User: The target is a YgjP-like metallopeptidase domain-containing protein from Erysipelotrichaceae: MEVYINGRLTQVHVERKRIRNMYLRVNPDGSLRISCAKSVSEARIRQFIESKESWIIKAQMRVKNKERVHQEGAESPVIWWLGEKKYVRYVEAARDRIVMEGDIMTFYLKDFSEERITKTFRKYASQQLLIMAEESRGQWDDAVCRKHRLPLPSIHTRYMTSRWGVCKPSEHKITLSIRLIHYPREAFESVLLHEYVHFLVQNHSSAFYAHVYRLMPQYDLWNGYLK

The starting binder is a nanobody: QVQLVETGGGLVQAGGSLRLSCAASGNTLSIFTMGWFRQAPGKQRELVAAISLFGDINYADSVKGRFTISRDNTKGSVYLQMNSLKPEDTAVYYCAASNWVGMPVEYSYWGRGTQVTVSS

Folding the sequences together gives this model.
């Protein structure tokens, strides 16, 4: 059967089943799929679709946007995010933000200047790294700081090119590079531990690595993602 | 499509300096990483330096401390400042661009190359 949605003639595929309720889906091509009881009339189906027109229009737009991104995928920008590929798309919007949906990273931006893209990405990546740091820090707060009667550090992010992280023991501060967001989570974990151990040993001596390997036997594997 | 044009190659004495420039044109919004590769006769092409739109920088070990990569975000241009040049730096230098950032990076767009010759 066919119906008009937003002034456009739209195909409706009807599946008649042993079910009590009527279910509506939007197919990738924008056509509709209705599942209903065997006794439901086409008039009832039409009334149901008409009652859901606003929802259908929104769903059709989401499907169309996803299909357009896939058609452009061979030339779409790719960001490695925690060791996984994310395919980038840009959408003009009133507020700058990023939305992650599966393997698609959508930049909603006022304009597509490189400065705005970079600023928006760095903010989003910084927020994710700080969440990850809070999820992981408890074991190092205990094993490094509390065990040795040291204050708990503040954890920050900054864009840094020459190093992955910095520990300032006198300030009780760890700073992590935003660049870590591109690498597997394990690489981030190795850097976080590395900077915690600097509260115990300030240089990269055998004593430093004795603490590192005791706390993270897999350190060389995980830190090796950064090389 | 993206097009890359290198400038700044030439002949220089050992210990000298050169600055290479790469201009990108076309669909530059798709470019996240730009870099410099070099190839000496009879050798495999190797990465020299790369820089992402987001600021990731990577250097080959052989050039660390001597070469500096930079990016002009307003022009979409990438530069390679090469100091303390050695005869073993002699090669054709290629600008390359990728629509990828992070690990690993695949480079899809290449310039024609510029010759750098470092004499003894």
């Amino acid at each position: 059967m066919e119906v008009y949605i937003n002034g456009r003639l739209t195909q409706v595929h009807v599946e008649r089943k042993r079910i009590r309720n009527m279910y509506l889906r939007v197919n990738p091509d924008g056509s509709l799929r209705i599942s209903c009881a065997k006794s439901v009339s086409e008039a009832r189906i039409r009334q149901f679709i008409e009652s859901k027109e606003s929802w259908i229009i929104k769903a059709q737009m989401r499907v169309k946007n996803k299909e357009r991104v896939h058609q452009e995928g061979a030339e779409s920008p790719v960001i490695w995010w925690l060791g996984e590929k994310k395919y980038v798309r840009y959408v003009e919007a009133a507020r700058d933000r990023i939305v992650m949906e599966g393997d698609i990273m959508t930049f909603y931006l006022k304009d597509f200047s490189e400065e705005r893209i970079t600023k928006t990405f760095r903010k989003y990546a910084s927020q994710q790294l700080l969440i990850m740091a809070e999820e992981s820090r408890g074991q190092w707060d205990d094993a490094v700081c509390r065990k040795h009667r040291l204050p708990l550090p503040s954890i920050h992010t900054r864009y840094m090119t020459s190093r992955w992280g910095v520990c300032k023991p006198s300030e009780h501060k760890i700073t992590l590079s935003i660049r870590l967001i591109h690498y597997p989570r394990e690489a981030f974990e190795s850097v976080l531990l590395h900077e915690y151990v600097h509260f115990l040993v300030q240089n990269h001596s055998s004593a430093f690595y004795a603490h590192v390997y005791r706390l993270m036997p897999q350190y060389d594997l995980w830190n090796g993602y950064l090389k | 499509q993206v097009q890359l044009v290198e400038t700044g190659g030439g002949l220089v004495q050992a210990g000298g300096s050169l600055r290479l420039s790469c201009a990108a044109s076309g669909n530059t919004l798709s470019i996240f990483t730009m870099g410099w590769f070099r190839q000496a006769p009879g050798k495999q092409r190797e990465l020299v330096a790369a820089i992402s739109l987001f600021g990731d920088i990577n250097y080959a070990d052989s050039v660390k401390g001597r070469f500096t990569i930079s990016r002009d975000n307003t022009k979409g241009s990438v530069y390679l400042q090469m100091n303390s040049l050695k005869p073993e730096d002699t090669a054709v230098y290629y600008c390359a661009a990728s629509n990828w950032v992070g690990m690993p990076v695949e480079y899809s767009y290449w310039g024609r190359g510029t010759q750098v010759t470092v004499s003894s």

Where does it sit?

Expert: All structures and binding effects here are computed estimates, untested by experiment. Numbering runs sequentially along each chain, without an antibody scheme.

The binder's CDR3 pairs backbone to backbone with the target strand V78 to W80. CDR1 lies against target P77, I79, Y90 and F112. CDR2 meets the target helix spanning E114 to R122 and reaches Y159, R179 and H182, while framework R71 forms a salt bridge with target E114. Each step is compared with the parent sequence, meaning the best design so far.

User: I need a binder at least as good as the starting one. Does G55A with V101S clear that bar?

Expert: No, it is predicted to fall short. In the parent, G55 makes a backbone hydrogen bond to target Y159, while V101 pairs with the target strand and rests against I79 and H182. Serine may be too polar there, but the variant cannot be placed reliably, and neither substitution is isolated.

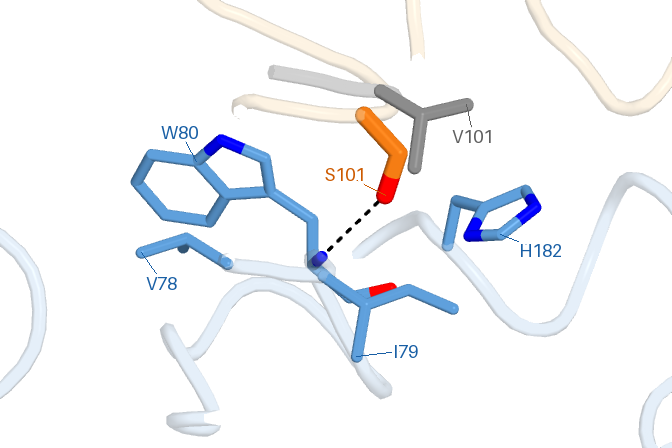
V101S beside target V78, I79, W80 and H182, with the old side chain gray, the new one orange and target residues blue. The close-ups each come from a single predicted structure, whose polar contacts are dashed; the text follows the consensus of the predictions, so the two can differ.

User: Should S30W be avoided?

Expert: Yes, predicted binding drops. S30 in CDR1 only grazes target E75 and P77. The variant has no dependable pose, though tryptophan may simply be too bulky beside that loop.

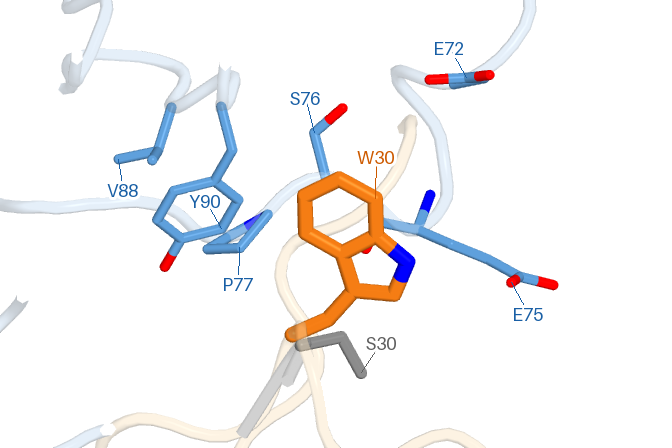
S30W overlaid on the parent's pose, near target E75 and P77.

User: Briefly, how does L53Y with P104I fare against the parent sequence?

Expert: It is predicted to fare worse. Binder L53 lies against target E114 and bonds through its backbone to T118, while P104 both touches and hydrogen-bonds to target W80. No clear binding mode emerges for the variant. Crowding at the helix or loss of proline's rigidity could be responsible.

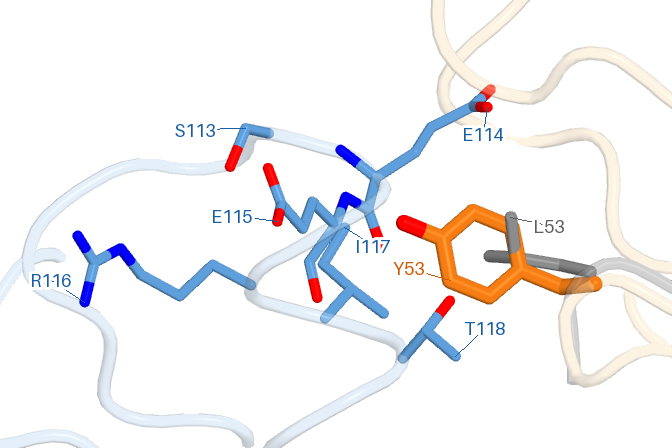
L53Y overlaid on the parent's pose, near target E114, I117 and T118.

User: Predict the outcome of L29T on complex formation.

Expert: Complex formation is predicted to be disfavoured. Binder L29 nestles against the target's aromatic Y90 and F112. Threonine's placement is uncertain, but a shorter, more polar side chain probably covers those rings poorly.

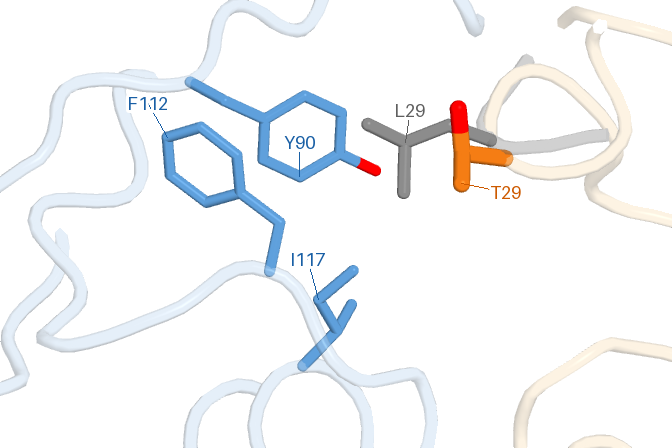
L29T overlaid on the parent's pose, near target Y90 and F112.

User: Is binding impaired by N27P, G55E, N99D and P104L together?

Expert: Yes, it is predicted to be impaired. Binder N27 has no stable contact, but G55 bonds to target Y159, N99 to the backbone of S76 and V78, and P104 to W80. With all three loops altered and no trustworthy pose, the cause stays open.

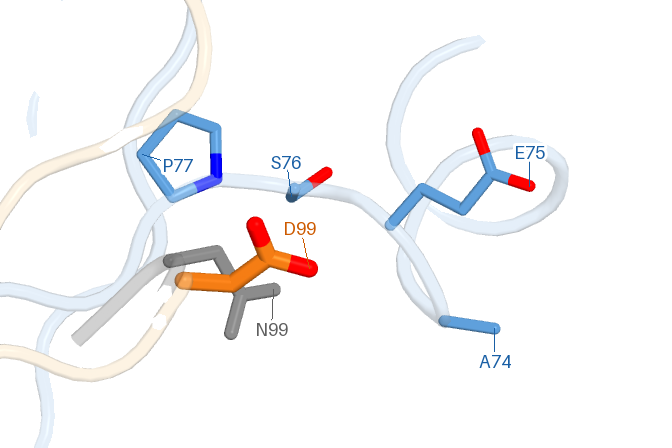
N99D overlaid on the parent's pose, near target A74 to P77.

User: How's binding affected by L29D?

Expert: Negatively, in the prediction, and the pose is unresolved. Aspartate would put a charge where leucine covers target Y90 and F112. Taken with threonine's result, this suggests that the patch prefers a hydrophobic partner.

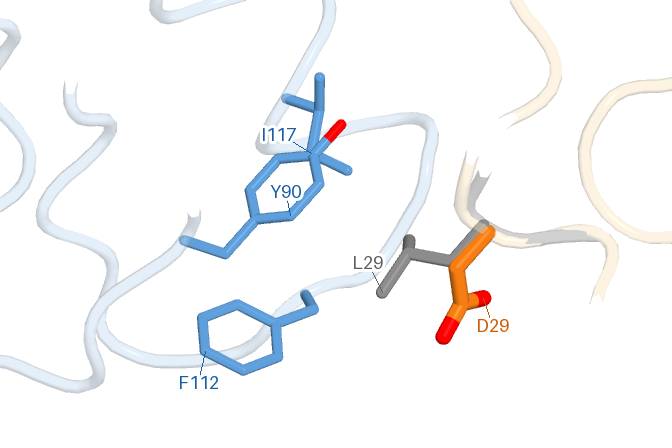
L29D overlaid on the parent's pose, near target Y90 and F112.

User: I need to at least match the parent sequence. Does M103G manage that?

Expert: Yes, and it is predicted to surpass it by far. M103 in CDR3 leans on target Y183 and P184, whereas glycine merely brushes W80. Elsewhere, binder F54 gains contact with target H182 as V101 loses it, and D56 adds a hydrogen bond to target Y159. Removing the side chain may let the loops settle more comfortably. M103G is carried forward.

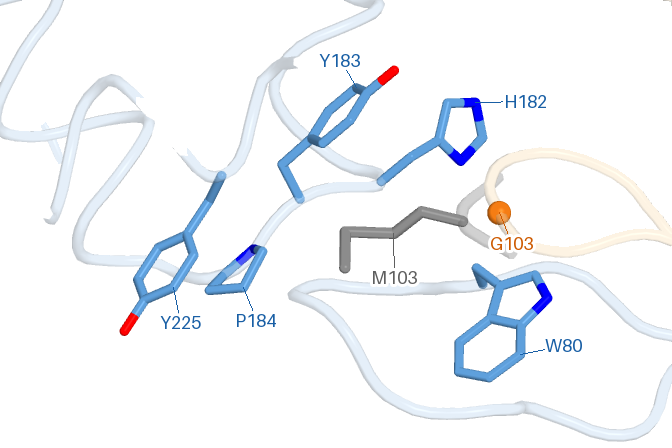
M103G with target W80, H182, Y183 and P184.

User: Should F54D with N99L be avoided?

Expert: Yes, predicted binding drops sharply. Binder F54 sits among target I79, T118, F121, Y159 and H182, a largely nonpolar setting that probably suits aspartate badly. Leucine also cannot reproduce N99's side-chain hydrogen bond to the backbone of target S76. Either could matter, and the variant finds no convincing placement.

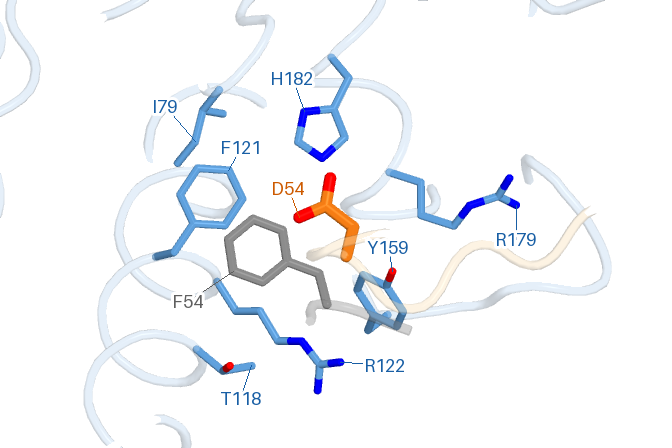
F54D overlaid on the parent's pose, near target I79, T118 and F121.

User: How does S30V compare with the parent sequence?

Expert: It is expected to fare about equally. Valine turns serine's glancing contact with target P77 into real packing, but binder L29 loses contact with target Y90. The two effects may cancel, and the parent keeps S30.

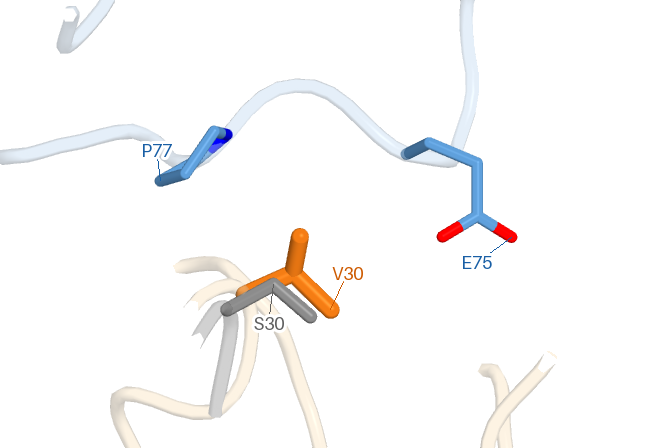
S30V with target E75 and P77.

User: What do you predict for complex formation with N99R and Y109F?

Expert: It is predicted to be favoured. R99 keeps asparagine's hydrogen bonds to the target backbone at S76 and V78, adds one at A74, and lies along E75 instead of P77. Binder Y109 only skims E75, and F109 makes no lasting contact. Binder F32 also loses target V78.

Arginine's long reach and hydrogen-bond donors plausibly suit this loop, although its effect is not separated from that of Y109F. Both substitutions join the parent sequence.

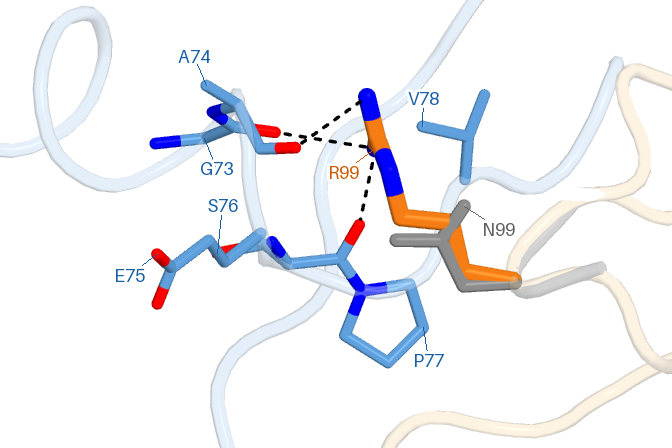
N99R with target A74, E75, S76 and V78.

User: Does G102F impair binding?

Expert: Yes, severely, according to the prediction. Binder G102 sits just within reach of target W80 and H182. The variant cannot be positioned with confidence, but the loop may need glycine's small size or backbone freedom here.

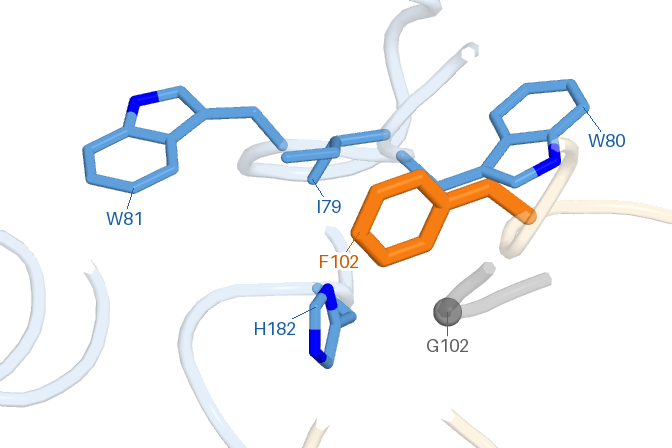
G102F overlaid on the parent's pose, near target W80 and H182.

User: How's binding affected by L53F, D56L, G102N and G103L?

Expert: Very negatively, as modelled. In the parent, L53 touches target E114 and I117, while D56 hydrogen-bonds to Y159 and forms a salt bridge with R179. Leucine cannot supply that charge, and both glycines near target W80 acquire side chains. Without a reliable pose, the loss cannot be apportioned.

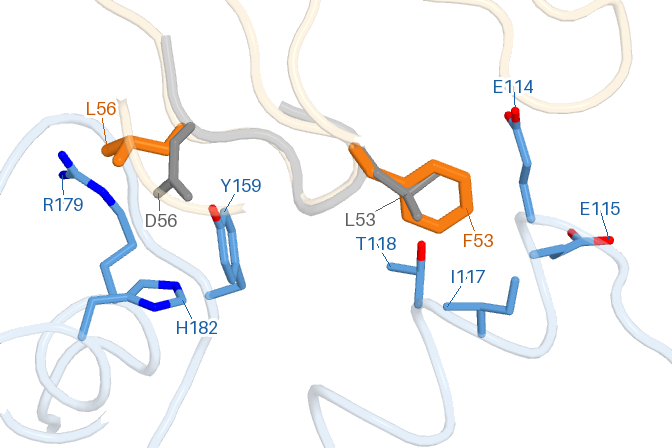
L53F and D56L overlaid on the parent's pose, near target E114, I117, Y159 and R179.

User: My bar is still the parent sequence. Does F54I with D56T clear it?

Expert: No, it is predicted to fall far short. I54 retains target F121 and the backbone bond to R122, but loses phenylalanine's contacts with I79, T118, Y159 and H182. T56 keeps only its backbone bond to target Y159, giving up the side-chain bond and the R179 salt bridge. Both thinner packing and the missing charge may contribute.

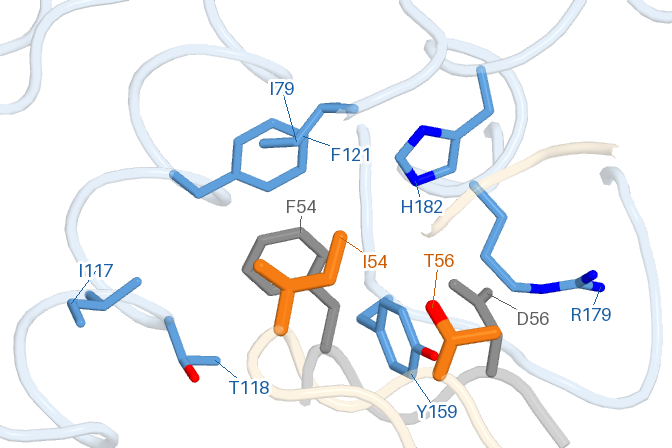
F54I and D56T with target I79, F121, Y159 and R179.

User: Should the combination F32L, I57T, W100Y and V105I be avoided?

Expert: No, it boosts predicted binding. L32 keeps target P77 and I79 but lets go of V88 and Y90. Y100 keeps target V78 without tryptophan's reach to W80 and K85. Binder positions 57 and 105 have no persistent contact before or after, and framework N73 now touches target E114.

These mostly reduced contacts do not explain the gain, and no single substitution can take credit. All four are carried forward.

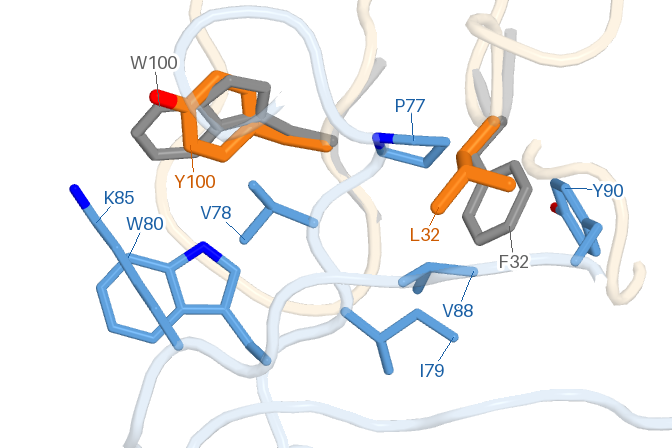
F32L and W100Y with target P77 to W80, K85, V88 and Y90.

User: How does G102K fare compared with the parent sequence?

Expert: Far worse, by prediction. Where glycine hardly meets the target, lysine lies against W80, H182 and Y183 and hydrogen-bonds to W80 and Y183. However, binder V101 loses its packing against target I79, and P104 loses its backbone bond to W80. As with phenylalanine, a side chain here probably disturbs how CDR3 fits the strand.

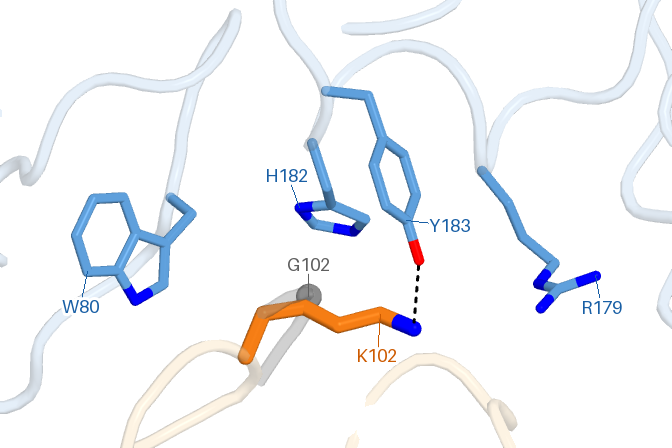
G102K with target W80, H182 and Y183.

User: Predict the effect of F54L and G55L on complex formation.

Expert: It is predicted to be disfavoured. L54 preserves phenylalanine's backbone bonds and its contacts with target T118 and F121, but no longer reaches I79. L55 loses glycine's backbone bond to target Y159. This CDR2 turn may need the ring, the glycine or both.

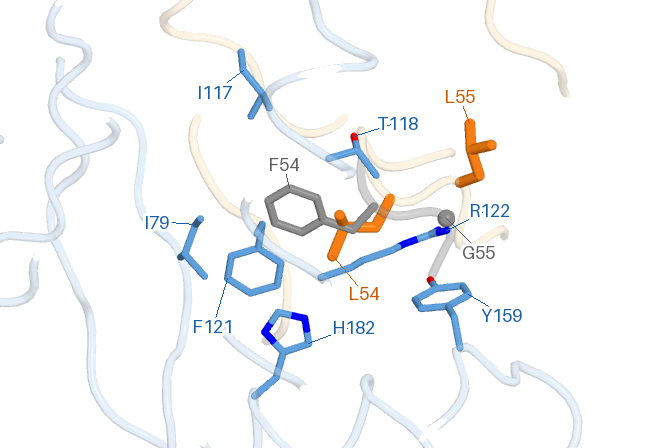
F54L and G55L with target I79, T118, F121 and Y159.

User: Is binding impaired by P104L alone?

Expert: Yes, modelled binding weakens. Leucine keeps the backbone bond to target W80 but loses proline's packing against it, even as binder V101 regains target H182. Proline's compact ring probably both shapes the loop and fits the tryptophan, so the parent keeps it.

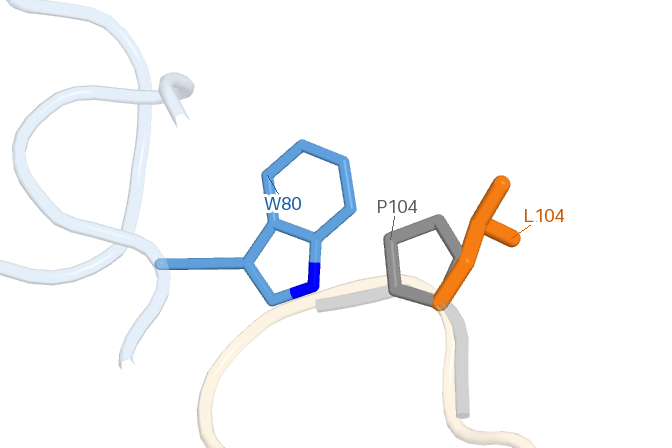
P104L with target W80.

User: Which design is best overall?

Expert: The one carrying F32L, I57T, N99R, W100Y, M103G, V105I and Y109F, which is predicted to bind far better than the start: QVQLVETGGGLVQAGGSLRLSCAASGNTLSILTMGWFRQAPGKQRELVAAISLFGDTNYADSVKGRFTISRDNTKGSVYLQMNSLKPEDTAVYYCAASRYVGGPIEYSFWGRGTQVTVSS

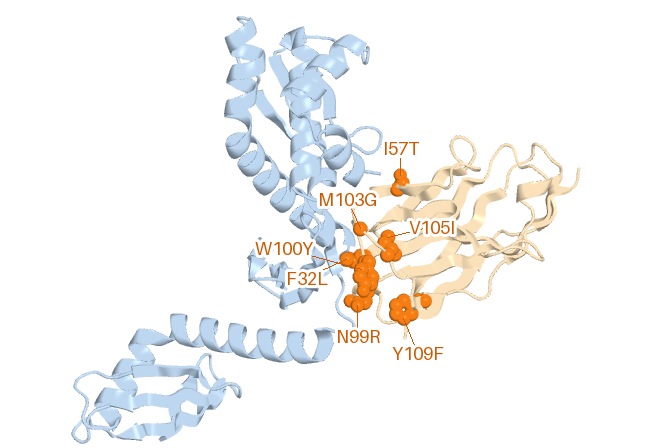
The final complex, with the target pale blue, the binder pale orange and side chains that differ from the start as orange spheres.

User: What does this target want from a binder?

Expert: In CDR1, the predictions favour hydrophobic L29 against target Y90 and F112, a small residue at 30, and a nonpolar one at 32 beside target P77 and I79. In CDR2 they favour L53 on the helix, aromatic F54 against target I79 and F121, glycine at 55, and acidic D56 facing target R179, although that evidence comes from combined substitutions.

In CDR3, they favour backbone pairing with target V78 and W80, supported by nonpolar V101, glycines at 102 and 103, and proline at 104. The best design also has R99 donating hydrogen bonds to the target loop and aromatic Y100 on target V78.

They argue against polar residues at binder position 29, great bulk at 30, side chains at 102, and combinations that remove the F54 ring or the D56 charge. Extra contacts are not favoured when they come at the cost of CDR3's fit along the strand.